Designing a minibinder against a Thermococcus PIN-domain protein

The target was a putative nucleic acid-binding protein from Thermococcus that contains a PIN domain.

Target sequence: MDRVMIDSNVILKHLFGEWNISELLALTEPYYNDIVYSEVLYLIIRNETGERPFTLKKKPELVVKSSPALKPALRLFEVLNYSPISEHTLWEAEGLIESYGLLPGDAIILANCIEMGLDALLTWDSDILRLNGEIPKCRITTPAEYLQSL

Starting binder, 74 residues: MKIDEEEFLKDFLKAVGDDEDTDPEFIKKLRRLIKKLKKEVREGEDPVIILAVAVARDPEMLKLLLKRKKRRKQ

The site was mostly helical. It comprised target H14 and the stretch from N20 to E29, a helical face running from K71 to V79, and the two ends of the chain, M1 and L147 to L150. In the starting design, binder helix 3 lay against target S22, L25 and A26, the loop before it faced target R75, and helix 4 ran past target L27 toward the C-terminus.

All structures and effects described here came from computation, and none was measured in an experiment. Each step mutated the binder and was compared with the reference, meaning the best design up to that point.

Step 1. R42Q with L62E was predicted to impair binding. In the loop, binder R42 had formed a salt bridge with target E78 and rested against R75 despite their like charges. Glutamine lost the bridge and only grazed R75. In helix 4, binder L62 had touched target M1 and L27, whereas glutamate reached only M1. Losing either the charge pair or the nonpolar contact could have been costly, and their effects could not be separated. Neither mutation was kept.

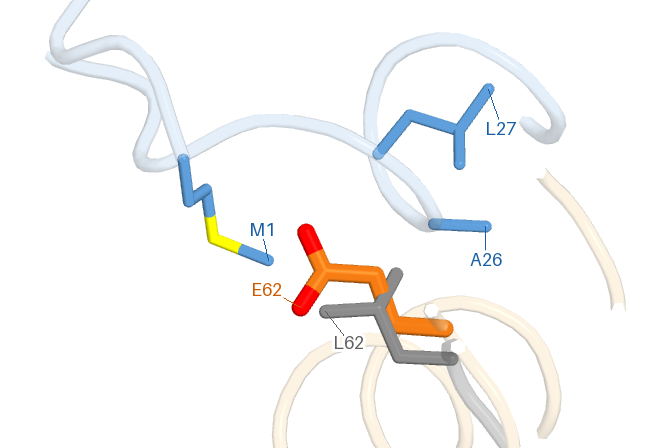
L62E is shown near target M1, A26 and L27, with the old side chain in gray, the new one in orange and target residues in blue. Here and below, any dashes link polar atoms that lie close in one sampled model; a bond that most other predictions lack is treated as absent in the text.

Step 2. The pair A15M and R42F underperformed by a wide margin in silico. Binder A15, in helix 1, had only brushed target N20, S22 and E23. The mutant could not be placed on the target with confidence, so its contacts could not be interpreted. Methionine may have been too bulky there, and phenylalanine could not have replaced the salt bridge to target E78, but both explanations were conjecture. The starting design remained the reference.

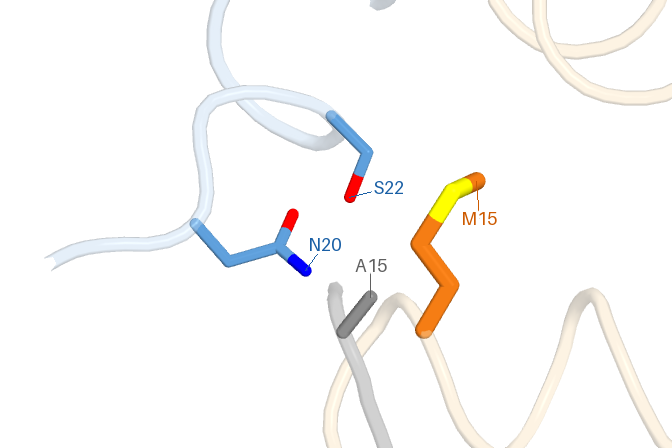
A15M is shown with target N20 and S22.

Step 3. With A15V and E45M, predicted affinity decreased. Valine made fuller contact with target N20 and S22 than alanine had. At loop position 45, methionine still lay against target R75 and removed a negative charge near target E78. Elsewhere, binder E43 gained a salt bridge to target K71, and binder A52 and V53 reached target L25, while binder R42 lost its packing against R75. These mostly favorable-looking changes did not explain the decline, and the pair was dropped.

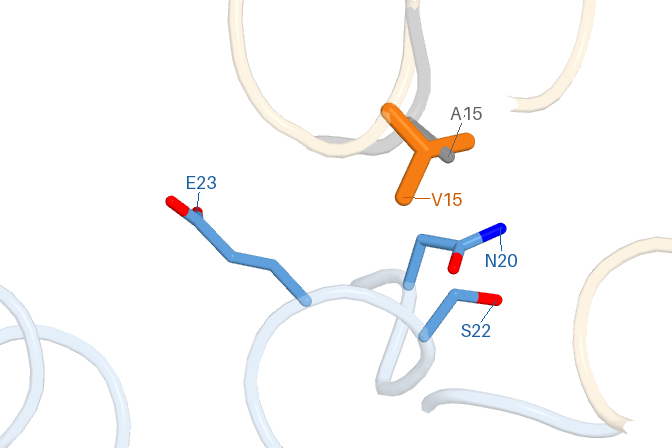
A15V is shown beside target N20, S22 and E23.

Step 4. A56Q was predicted to improve binding. The alanine in binder helix 3 had touched only target A26. Glutamine kept that contact, extended to target M1 and L25, and formed a hydrogen bond with the backbone of T28. The gain probably reflected its two-part chemistry, with methylene groups to cover nonpolar surface and a terminal amide to pair with exposed main chain. This design became the reference.

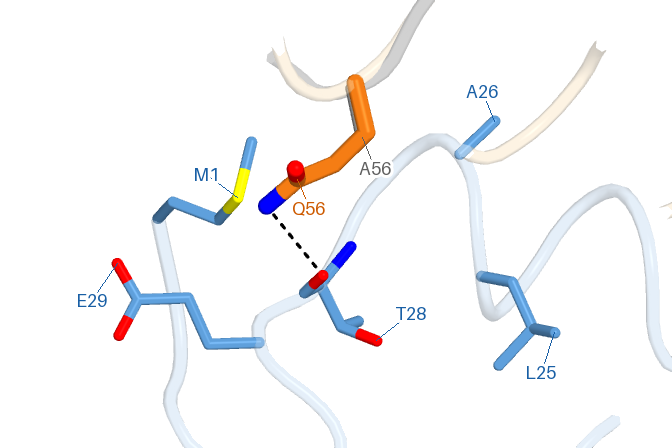
A56Q is shown among target M1, L25, A26, T28 and E29.

Step 5. D21A combined with E45D was expected to hurt. Binder position 21, in a loop, made no lasting contact with the target as either residue. At position 45, the shorter aspartate formed a salt bridge with target R75 in place of the glutamate's packing, and no longer sat close to target E78. The new charge pair was evidently not enough. Lost packing or an effect of D21A on the binder's own loop may have outweighed it, and neither mutation was retained.

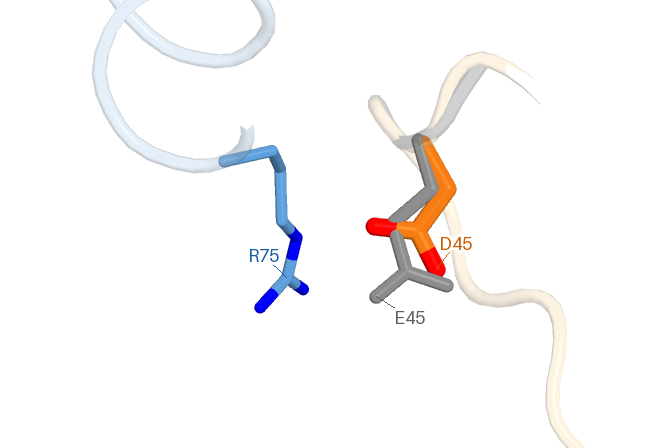
E45D is shown next to target R75.

Step 6. K73R caused a large decrease in predicted affinity. Binder K73, at the end of helix 4, had hydrogen-bonded to the backbone of target Q148 and L150. Arginine kept these bonds, added one to target L147 and packed against Q148 and L150. Binder K69, however, lost its hydrogen bond to L147 and its packing against L147 and L150. In this model, arginine appeared to compete with K69 for the target's C-terminus, although that link to the outcome was only an inference. The reference was unchanged.

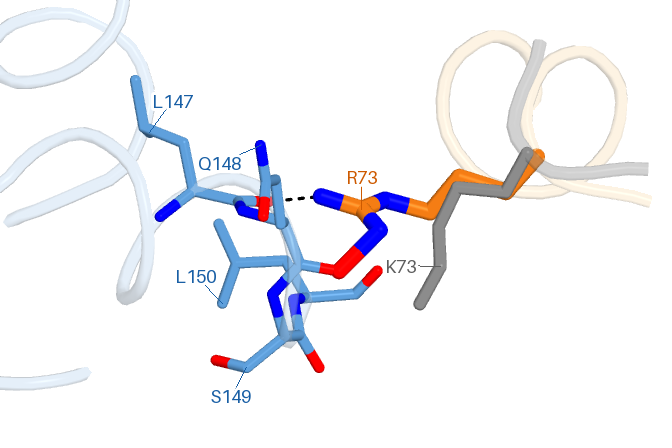
K73R is shown alongside target residues L147 to L150.

Step 7. E43Y underperformed the reference in silico. The hydrogen bond from the backbone of this binder loop residue to target R75 persisted, and the tyrosine added contact with target K71. No contact loss accounted for the result. Removing a negative charge near the basic K71 and R75 may have cost more than the ring supplied. Glutamate was retained.

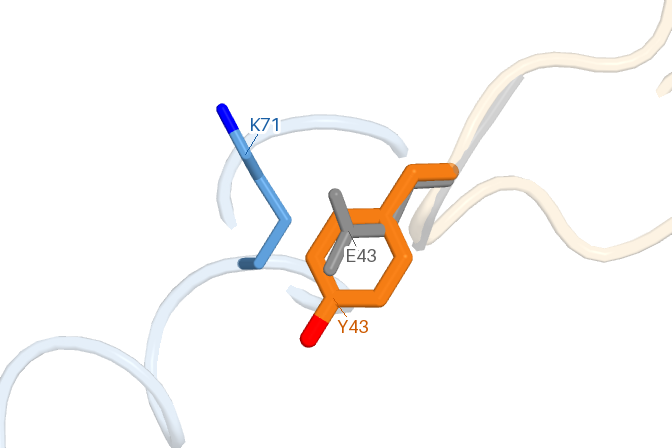
E43Y is shown with target K71.

Step 8. K69N was predicted to impair binding. The long lysine in binder helix 4 had formed a salt bridge with target E23, hydrogen-bonded to the backbone of L147, and packed against L27, L147 and L150. Asparagine was left with just a hydrogen bond to E23. The short, polar side chain probably offered too little to replace these interactions, particularly against the leucines, and it was not kept.

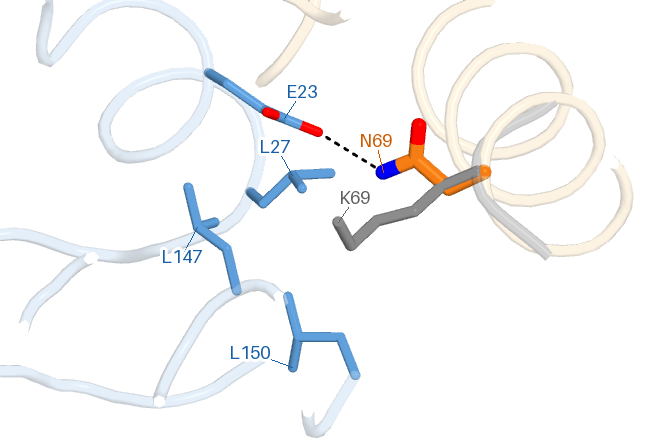
K69N is shown with target E23, L27, L147 and L150.

Step 9. E45S left predicted affinity about the same. Serine still touched target R75, and the like-charge pairing with target E78 disappeared. This suggested that the glutamate's charge was dispensable and that its proximity to E78 carried little net penalty. The reference kept E45.

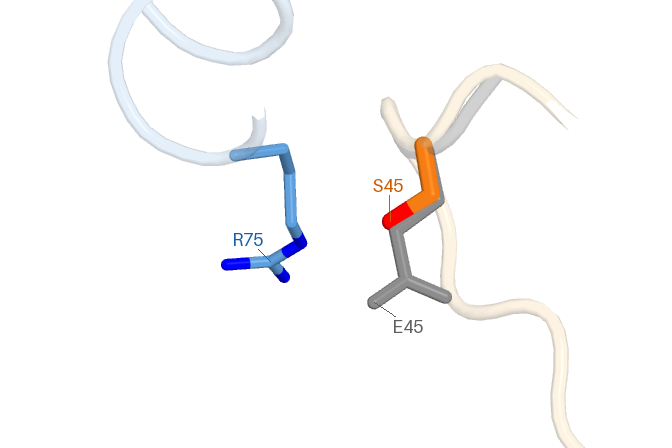
E45S is shown beside target R75.

Step 10. Together, I50K and L62R were expected to help. Binder position 50, in helix 3, had no sustained target contact before or after. Arginine at 62 kept the contact with target M1 but lost that with L27. Nearby, binder V55 gained contact with target A26 and binder L66 with target L150, while binder K69 came away from L27. A small repacking of helices 3 and 4 may have been responsible, as may added positive charge facing a site with several glutamates. Neither mutation could be credited alone, and both entered the new reference.

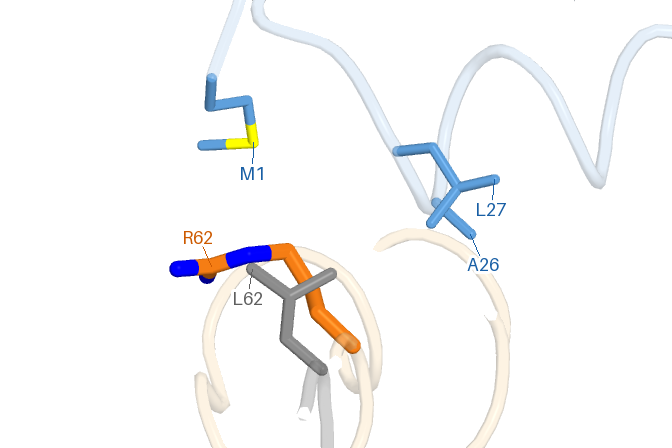
L62R is shown near target M1, A26 and L27.

Step 11. Predicted affinity decreased with I49L. In binder helix 3, both isomers packed against target H14, S22 and L25, so the contacts gave no explanation. The β-branched shape of isoleucine may have fitted this patch more closely than leucine of the same size. I49 stayed in place.

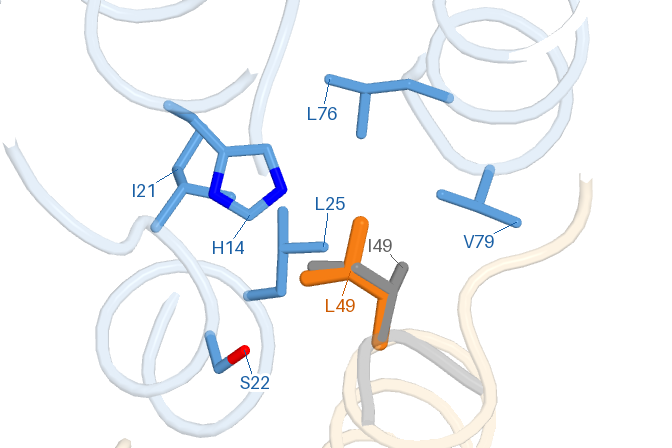
I49L is shown among target H14, I21, S22, L25, L76 and V79.

Step 12. K73R, now on the reference carrying K50 and R62, was predicted to have little effect on binding. Arginine made the same hydrogen bonds as lysine to the backbone of target Q148 and L150, and binder K69 was undisturbed. The contrast with step 6 suggested that the effect of this mutation depended on the surrounding design. It was not adopted.

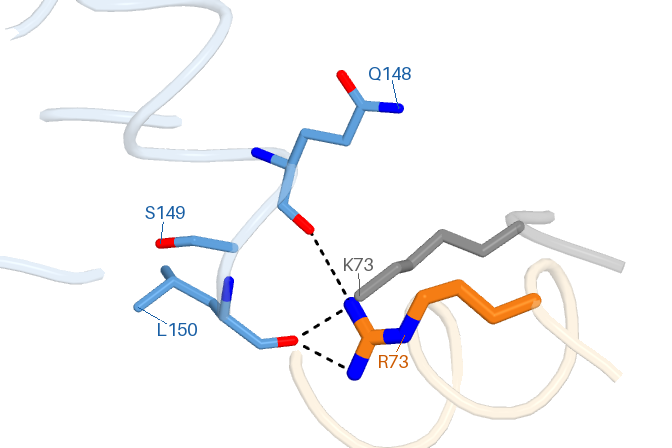
K73R is shown with target Q148, S149 and L150.

Step 13. R62N was expected to hurt. Asparagine in binder helix 4 gained a hydrogen bond to the backbone of target A26 but gave up the packing against M1, along with the positive charge. Taken with steps 1 and 10, this was consistent with a preference for a long, basic side chain here, although length and charge were not separated. R62 was retained.

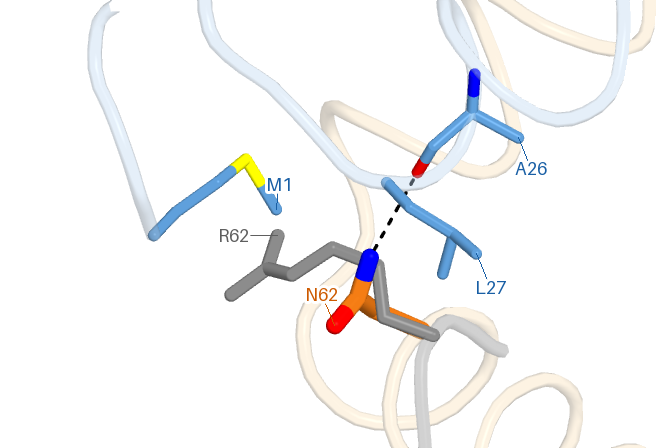
R62N is shown near target M1, A26 and L27.

Step 14. P24E with K73R performed on a par with the reference in silico. Binder position 24, in helix 2, stayed clear of steady contact with the target. Arginine at 73 hydrogen-bonded to the backbone of target L147 and Q148, whereas lysine had engaged Q148 and L150. The shift apparently traded one backbone partner for a similar one, and the pair was not carried forward.

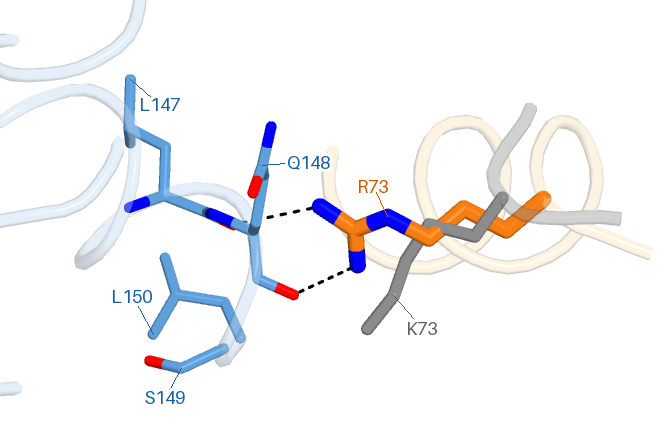
K73R is shown against the target segment from L147 to L150.

Step 15. Q56F was predicted to impair binding severely. The ring spread across target M1 and A26 through E29, but lost the glutamine's contact with L25 and its hydrogen bond to the T28 backbone. Binder I49 and A52 gained contacts with target L76 and L25, respectively, while binder K69 lost its packing against target L147. Alanine had also lacked the hydrogen bond, so the size of the drop may also have reflected a rigid ring crowding the site or covering polar groups it could not satisfy. Q56 was kept.

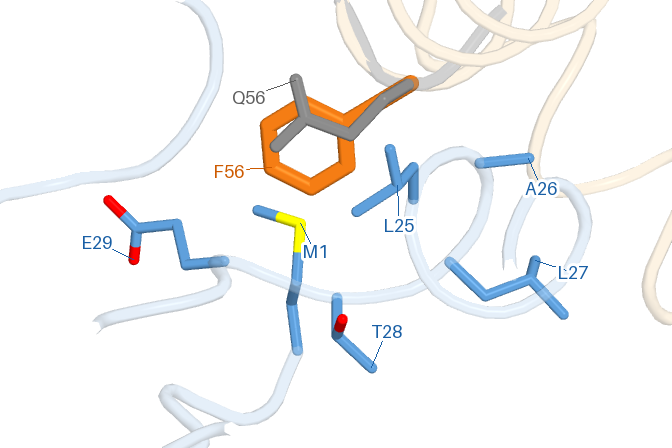
Q56F is shown with target M1 and residues L25 to E29.

Step 16. With K69T, predicted affinity was essentially unchanged. Threonine replaced the salt bridge to target E23 with a hydrogen bond and lost the interactions with L147, but packed against target L27 as binder L66 moved off it. Binder V16 also gained contact with target S22, and binder K70 with target L150. These contacts may have provided the compensation that asparagine lacked in step 8, though the references differed. Lysine remained.

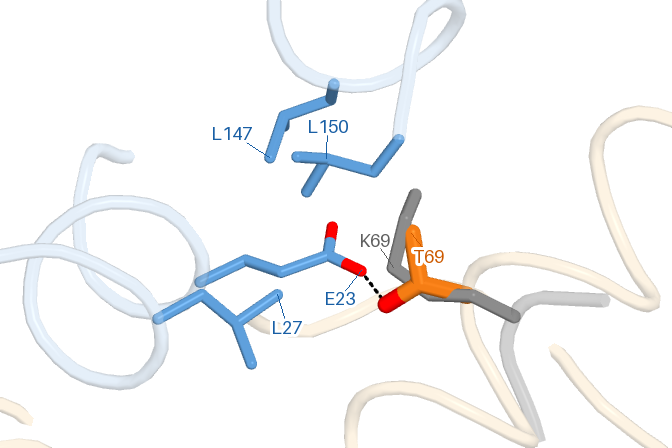
K69T is shown with target E23, L27, L147 and L150.

The best design overall came from step 10 and carried I50K, A56Q and L62R. It far outperformed the starting design in silico, and its interface was modelled with confidence.

Final binder: MKIDEEEFLKDFLKAVGDDEDTDPEFIKKLRRLIKKLKKEVREGEDPVIKLAVAVQRDPEMRKLLLKRKKRRKQ

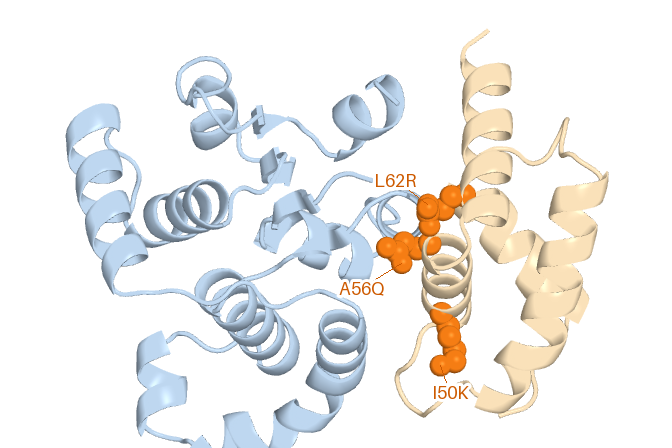
The final complex is shown with the target in pale blue, the binder in pale orange and the side chains that differ from the start as orange spheres.

The predictions favored a binder that covered the target surface around S22, L25, A26 and L27 with compact nonpolar side chains, supplied by A52, V55, L65, L66 and especially I49, where even leucine fared worse. The clearest preference was for glutamine at binder position 56, which combined packing with a hydrogen bond to the target T28 backbone. Arginine at 62, against target M1, was favored in combination with K50.

Charged residues lined the edges. Binder R42 paired with target E78, although it was never mutated alone, and glutamate was preferred to tyrosine at 43, near target K71 and R75. Binder K69 and R72 paired with target E23, while K69 and K73 bonded to the target's C-terminal backbone. Serine at 45 and threonine at 69 were tolerated, and arginine at 73 was neutral at best. The predictions argued against an aromatic ring at 56, asparagine at 62 or 69, and treating an added contact as a gain without checking what it had displaced.